Designing a helical minibinder against a head decoration protein

An arginine stands on a short strand near the C-terminus of the head decoration protein from Rhodospirillales, placing a positive charge beside a largely nonpolar patch of phenylalanine, leucine and alanine. This surface is the target site for an 87-residue minibinder. All structures and binding outcomes here are computed predictions, and none has been measured in an experiment.

The target sequence is: MLDVQTYDPNELFTGSFPRHTQPMTIAAGQTLAALSVLGRETDTGALKLSDAGAADGSETPVAILLAATDTTGGAAQAPVYLAGCFNPELLVFGPGHDAATVKAAFLGTPMFLRAPL

The starting binder is: SMKERLEFVKEWDKFEERFVKIMRERGEKGIEEAKKVQNLMDKLYQKAPKYGKKKVLKVMKEALNLLEENPGAEAFLEAVDKFMAEQ

Predicted complex (target, then binder):
Amino acid sequence: MLDVQTYDPNELFTGSFPRHTQPMTIAAGQTLAALSVLGRETDTGALKLSDAGAADGSETPVAILLAATDTTGGAAQAPVYLAGCFNPELLVFGPGHDAATVKAAFLGTPMFLRAPL
Amino acid sequence: SMKERLEFVKEWDKFEERFVKIMRERGEKGIEEAKKVQNLMDKLYQKAPKYGKKKVLKVMKEALNLLEENPGAEAFLEAVDKFMAEQ
């Protein structure tokens, strides 16, 4: 962490890149922890836990969930981060993803991952 | 490709580690300059697919040499700003 005044390994934001949040539809049937890394289904636009083995578009991480969200009763809107710089040690990764794969997927987007030091 | 992206990320992580080491030696006096450098590194990182990953790695290596060789961040900031303006 280069911000020595606010350095905290438990801090979610590890850089000053502007954050952007927006409500988005979470696919039905999800039980998601806060800070789950989400992919988007191409056909519906709905978000779900990004599984690298998926083939519906959601295999590619695009967003980070703000708060725990349960859609077992049906799809619902929930706020997600679409921009910012985040501590990957606090994120919840789906199958086949880790900090490196998500960081590589975010390359060229306003989503950054940076570990605290 | 994902392989190329992962290779770029691996090299970029080495640059971030080097940047942290340089700025830690400057302590609290360098905090404001470190924020400026980090913001510009983030902008260049974000643009790397557009500018060319190899070109971005080269300019960052050179810019970090300037950061290490000078007491402030002005040389780093000028070199990266000039590169970005030329794209």

The binder lays two helices across the site. On helix 1, its R5, L6, F8 and V9 cover the target's A100, K103 and A104, which lie in a helix, and L107 in the following loop. The binder's D13 and E16, together with D42 on helix 2, pair with the target's positive charges at K103 and R114. Binder Y45 and Q46 rest against target F112. Each mutant is made from the best design so far, the incumbent, and is compared with it.

The first mutation, R24I, puts isoleucine in place of a helix 1 arginine that only grazes the target's terminal L117. Predicted affinity falls. The model cannot place the mutant with confidence, and so slight an original contact does little to explain why.

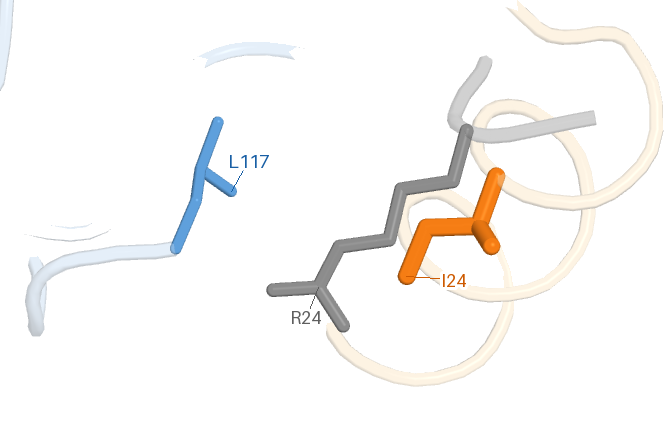
R24I beside target L117, with the old side chain in gray, the new one in orange and the target residue in blue. Dashes in these pictures mark polar contacts in a single prediction; some don't hold up in repeat predictions, and the text doesn't count them.

R24F tries an aromatic ring at the same position, on the fringe of target L117. This mutant is also less likely to bind, by the model, and has no dependable pose. Arginine's charge or its preference for water may matter more here than its direct contact.

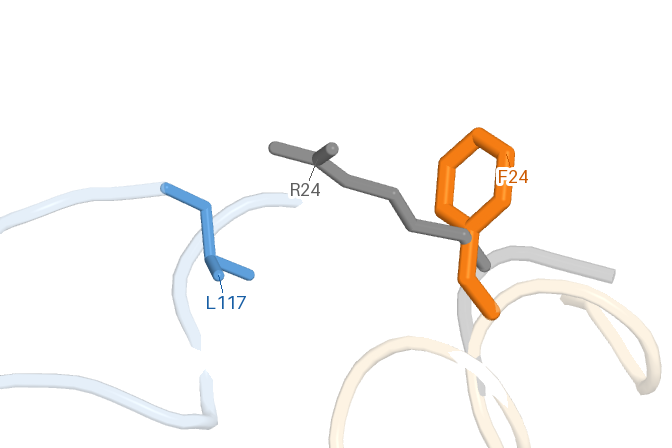
The binder's R24F mutation near target L117.

On helix 2, Q38H replaces a glutamine that lies against target R114. The modelled interaction gets weaker, and the binder's placement becomes uncertain. A rigid imidazole may fit alongside the arginine less readily than a flexible amide does.

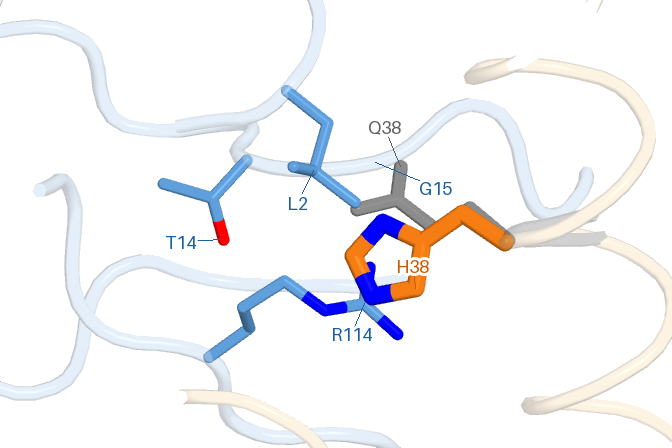
Q38H laid onto the incumbent's pose, with target L2, T14, G15 and R114.

V9W enlarges a helix 1 valine that nestles against target K103 and A104. Predicted affinity decreases. No reliable complex emerges, plausibly because the binder and target helices approach too closely here to admit an indole ring.

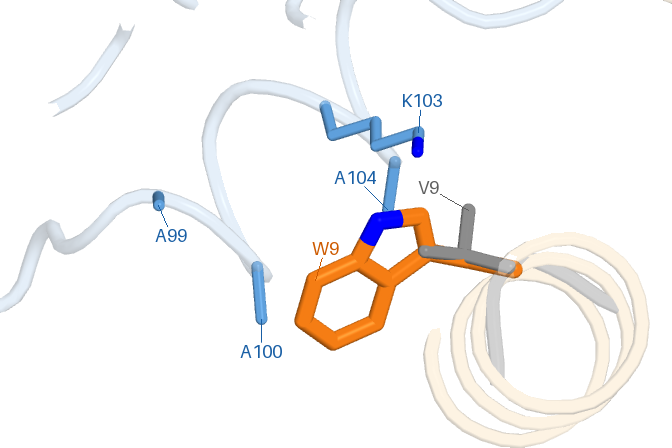
V9W superimposed on the incumbent's pose, with target A99, A100, K103 and A104.

V9E gives the same position a negative charge, next to target K103 and A104. By the model, binding becomes less likely. The pose is too uncertain to show any pairing with the lysine. Taken with the tryptophan result, this suggests a spot suited to a compact nonpolar group, where a carboxylate would be costly to strip of water.

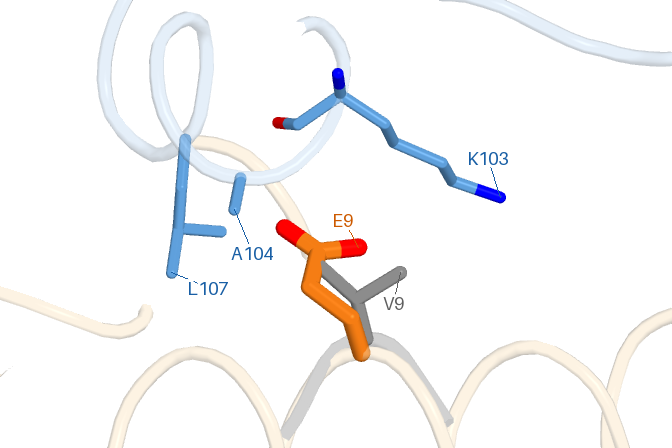
V9E laid onto the incumbent's pose, with target K103, A104 and L107.

Near the start of helix 1, binder R5 leans on target A104 and L107 and hydrogen-bonds to their backbone. With the mutation R5F, predicted affinity falls, and the model settles on no clear arrangement. Phenylalanine offers a packing surface but its ring cannot donate a hydrogen bond, which may be what is missing.

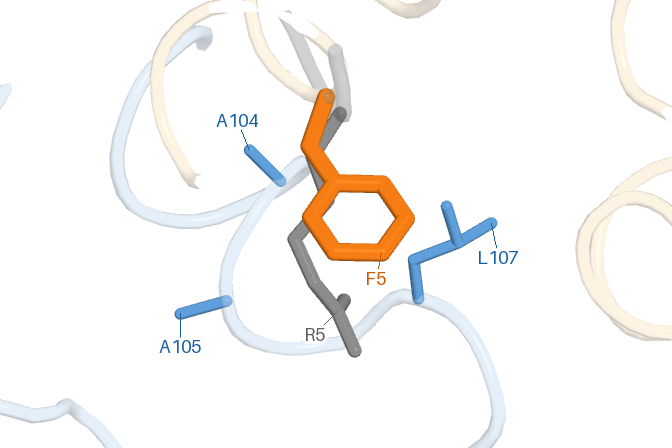
R5F beside target A104, A105 and L107.

Q46D shortens and charges a helix 2 glutamine that touches target T109 and F112. The result is a weaker modelled interaction, without a trustworthy pose. An acid is probably a poorer neighbor for the phenylalanine ring than a neutral amide.

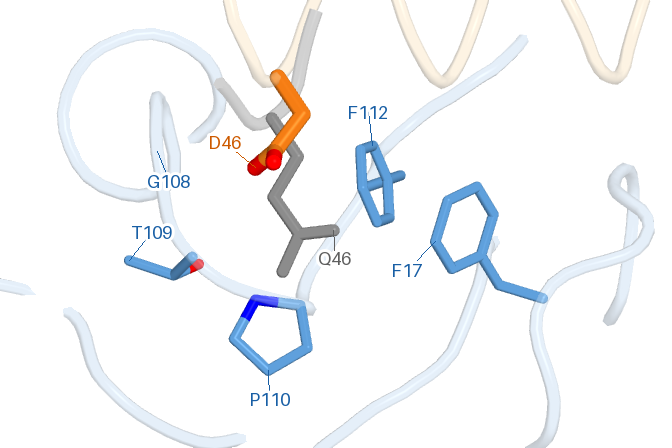
Q46D with target F17, G108, T109, P110 and F112.

L6Q puts a polar side chain where a helix 1 leucine covers target A100 and A104. Predicted affinity stays about the same, and the mutation is not kept. The binder adopts a different pose, in which its Q6 has no lasting partner on the target. The tie therefore says little about whether glutamine could do the leucine's job in the original arrangement.

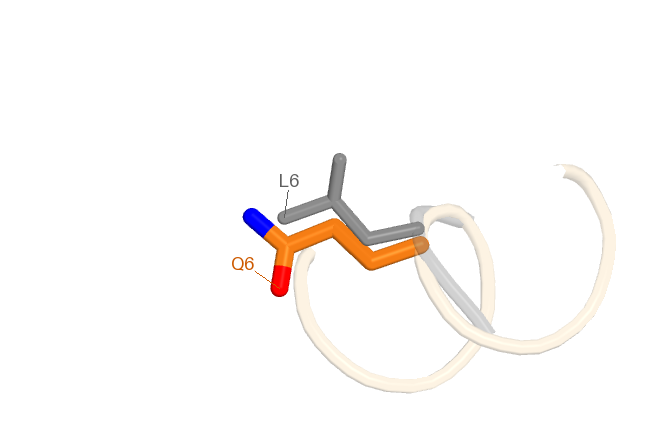
L6Q with the incumbent laid onto the new pose and no target residue near enough to draw.

M2I exchanges the methionine at the tip of helix 1, which just brushes target A104, for isoleucine. The mutant is less likely to bind, by the model, and its position on the target is unresolved. The faint contact hardly accounts for this, although isoleucine's branching near the backbone may suit the helix less well.

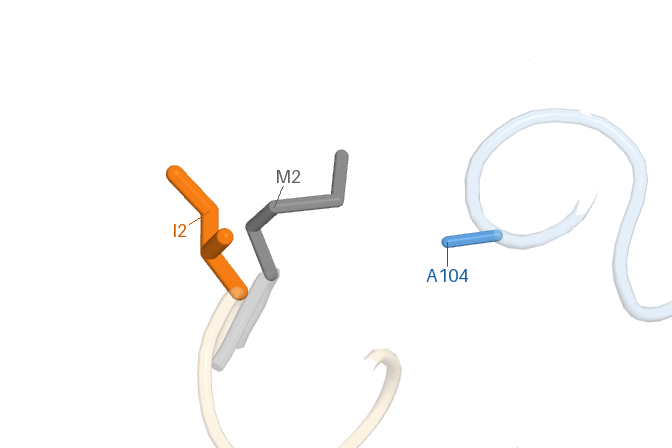
M2I superimposed on the incumbent's pose, near target A104.

R5L returns to the arginine that hydrogen-bonds to the backbone of target A104 and L107. Predicted affinity decreases, and no convincing pose remains. Leucine is comfortable in helices, so the loss more likely reflects the missing polar group than a disturbed fold.

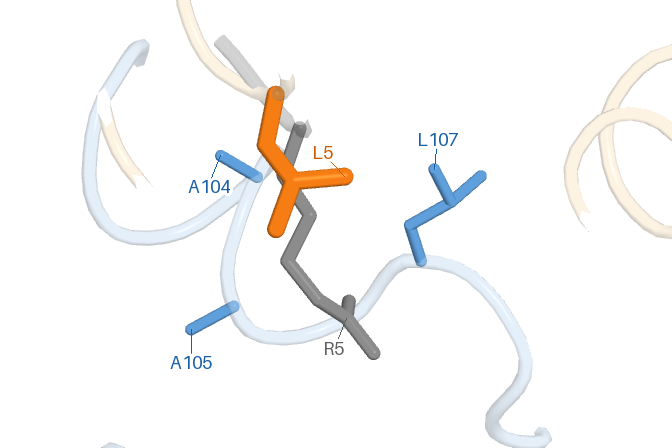
R5L next to target A104, A105 and L107.

D13H replaces the helix 1 aspartate that forms a salt bridge with target K103. The modelled interaction weakens, leaving no well-defined complex. Histidine cannot supply a negative charge, so loss of the ion pair is the probable cause.

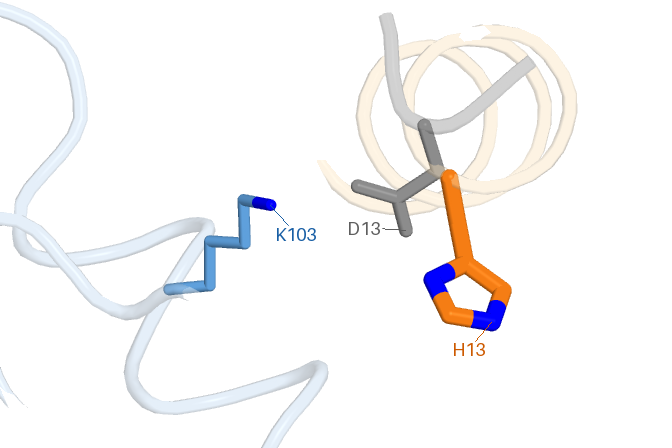
The binder's D13H mutation beside target K103.

R5M sets a long, flexible methionine where the arginine meets target A104 and L107. Predicted affinity falls once more, and the binder is not placed reliably. Aromatic, branched and unbranched nonpolar groups have now fared alike, which points to a need for hydrogen bonding to the target backbone.

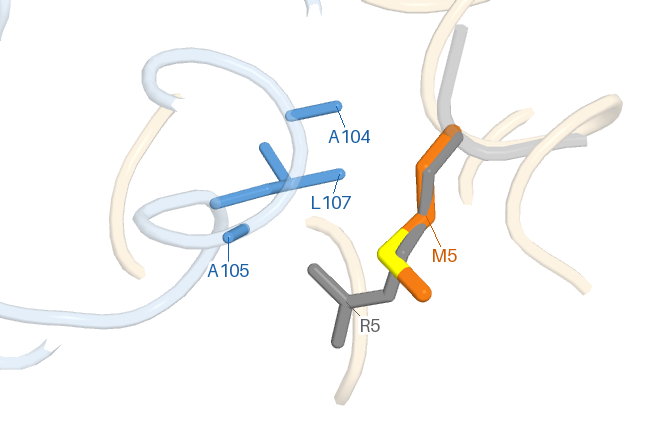
R5M with target A104, A105 and L107.

I31L alters a helix 2 isoleucine that has no persistent contact with the target. The model finds this mutant about as likely to bind as the incumbent. The new leucine reaches target T6, outside the main site, but the contact apparently adds little, and the mutation is set aside.

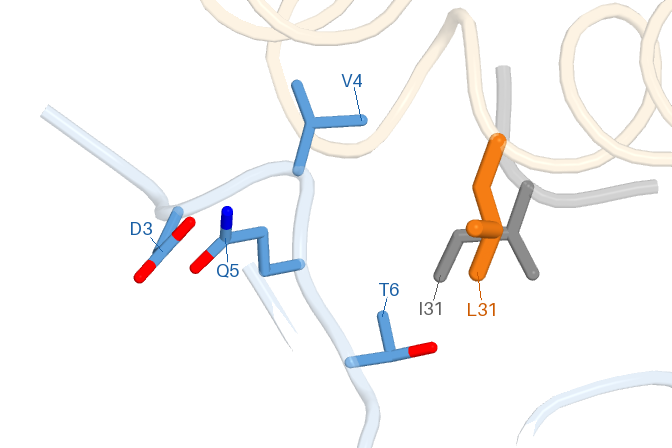
I31L near target D3, V4, Q5 and T6.

R24D reverses the charge of the arginine that skims target L117. Predicted affinity decreases and the pose is uncertain, so the starting design remains the incumbent. Isoleucine, phenylalanine and aspartate all remove a positive charge. That charge might help stabilize the binder or attract the target's terminal carboxylate, but the contacts do not settle the matter.

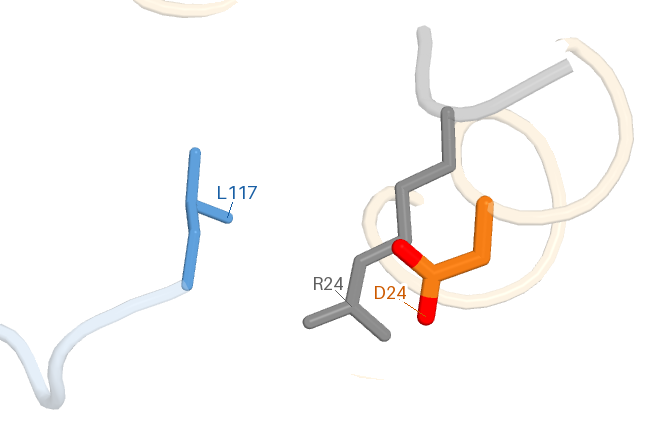
The binder's R24D mutation near target L117.

One helical turn earlier, V20R replaces a valine that sits against target L117. Predicted affinity rises, and this mutant becomes the incumbent. The arginine still lies on L117, presumably using the nonpolar stem of its side chain. Elsewhere, binder M2 gains contact with target A105 and binder V9 with target A100. Helix 2 gives up some ground: its N39 loses a hydrogen bond to target S16, its D42 leaves target F112, and its P49 leaves target G108. The benefit may come from a shift that seats helix 1 more closely.

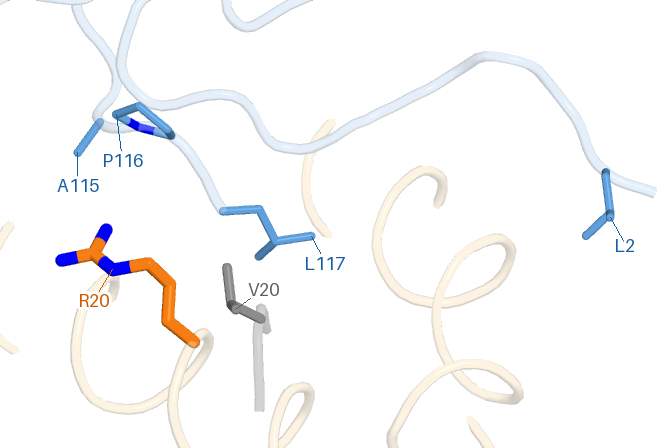
V20R with target L2, A115, P116 and L117.

With V20R in place, R5H substitutes histidine for the arginine that touches target A104 and L107 and bonds to their backbone. The modelled interaction gets stronger, and the mutation is carried forward. Histidine keeps the packing and the hydrogen bond to the A104 backbone, though not the bond to L107. Binder Q38 gains a hydrogen bond to target R114 and contact with target L117, while binder Y45 loses a hydrogen bond to the backbone of target K103. Unlike phenylalanine, leucine and methionine, histidine has a side-chain donor, which probably explains the difference. Those mutants lacked V20R, however, so the comparison is imperfect.

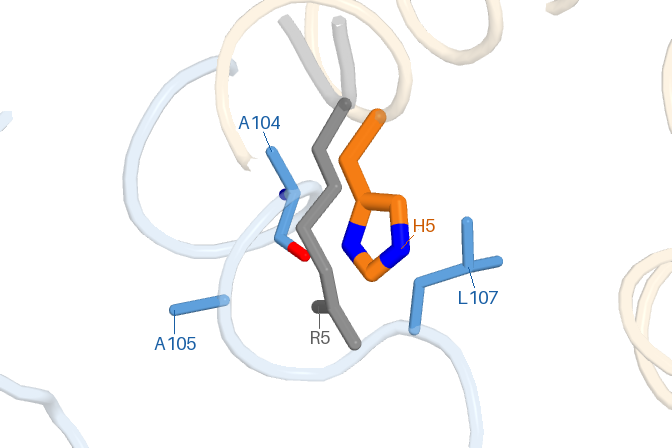
R5H beside target A104, A105 and L107.

D42N converts the helix 2 aspartate paired with target R114 into its amide. Predicted affinity falls sharply, and the model no longer finds a credible pose. Because asparagine has nearly the same size and shape as aspartate, the result strongly suggests that the negative charge is what this position contributes.

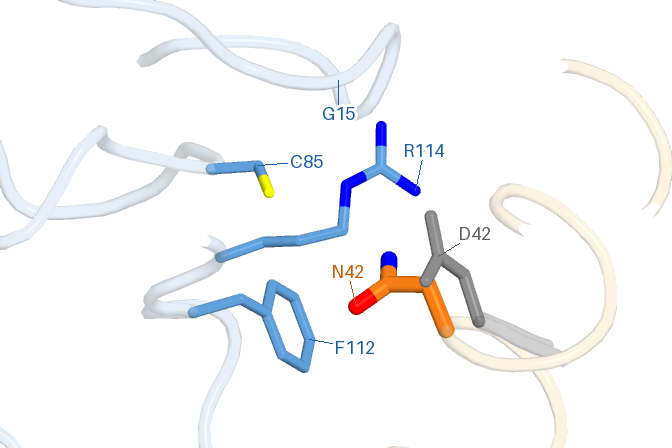
D42N with target G15, C85, F112 and R114.

Q46E makes the opposite exchange, amide to acid, at a glutamine that now rests on target F17 and F112. This mutant is far less likely to bind, by the model. The binder moves to another pose, where its E46 only glances off target L117. Glutamate preserves the length that aspartate gave up, so the shared problem seems to be a negative charge against an aromatic surface.

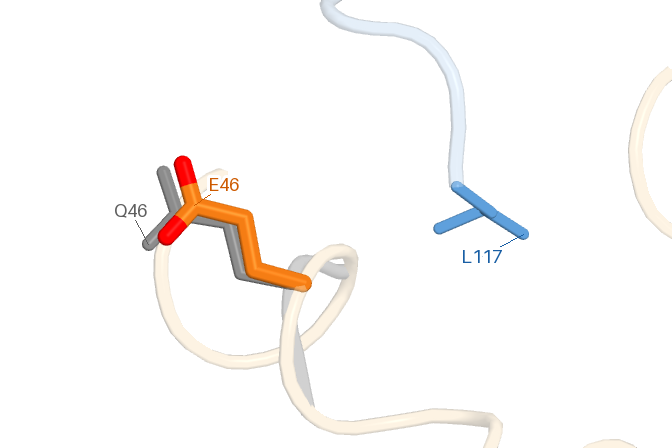
Q46E near target L117, with the incumbent laid onto the new pose.

E16D shortens a helix 1 glutamate by one methylene group. In the starting design it formed salt bridges with target K103 and R114, but in the incumbent it scarcely reaches R114. Predicted affinity increases greatly, and the mutation is kept. The aspartate itself makes no steady contact with the target. Instead, binder V9 gains contact with target L107, and binder R20 hydrogen-bonds to the backbone of target A115, despite coming close to the like charge of target R114. Binder Q38 loses its hydrogen bond to R114, and binder P49 loses contact with L107. The effect appears indirect, perhaps because the shorter acid leaves its neighbor R20 room to settle, but the contacts do not fully explain its size.

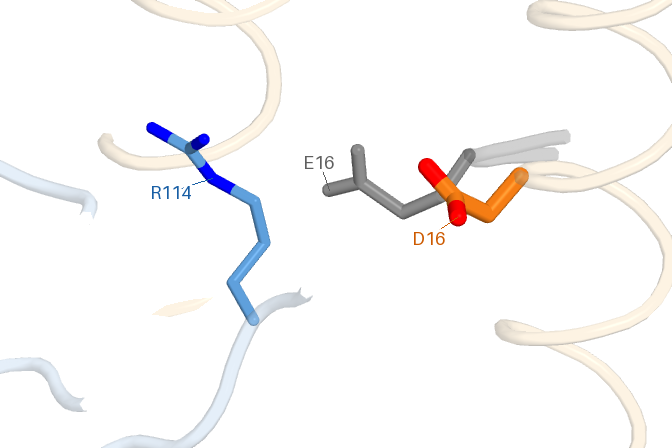
The binder's E16D mutation near target R114.

The best design overall carries V20R, R5H and E16D. Its predicted affinity is far higher than that of the starting binder, and its interface is modelled with confidence.

Its sequence is: SMKEHLEFVKEWDKFDERFRKIMRERGEKGIEEAKKVQNLMDKLYQKAPKYGKKKVLKVMKEALNLLEENPGAEAFLEAVDKFMAEQ

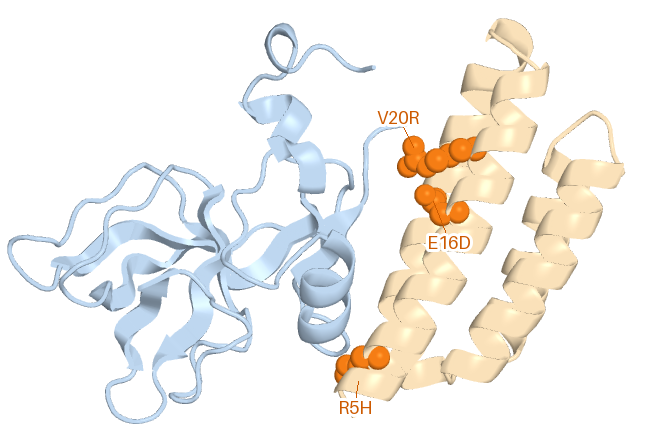
The whole final complex, with the target in pale blue, the binder in pale orange and the side chains from R5H, E16D and V20R as orange spheres.

Against this target, the predictions favor a close nonpolar fit flanked by well-placed acids. Binder M2, L6, F8 and V9 cover the target's alanine-rich helix and L107, while binder Y45 spans target K103, L107 and F112. Position 9 does better with compact valine than with a bulky or acidic group. The binder's D13 pairs with target K103 and its D42 with target R114, and the case for a negative charge is clearest at position 42.

The predictions also favor side chains that both pack and hydrogen-bond to the target backbone: histidine at binder position 5, against target A104, and arginine at position 20, against target A115 and P116. With these in place, the shorter acid is preferred at position 16, even without a contact of its own. Glutamine suits binder position 38, beside target R114, and position 46, beside target F112. The changes to avoid in the binder, by the model, are a purely nonpolar group at position 5, an acid at 46, isoleucine at 2, histidine at 38, replacement of the arginine at 24, and loss of the negative charge at 13 or 42.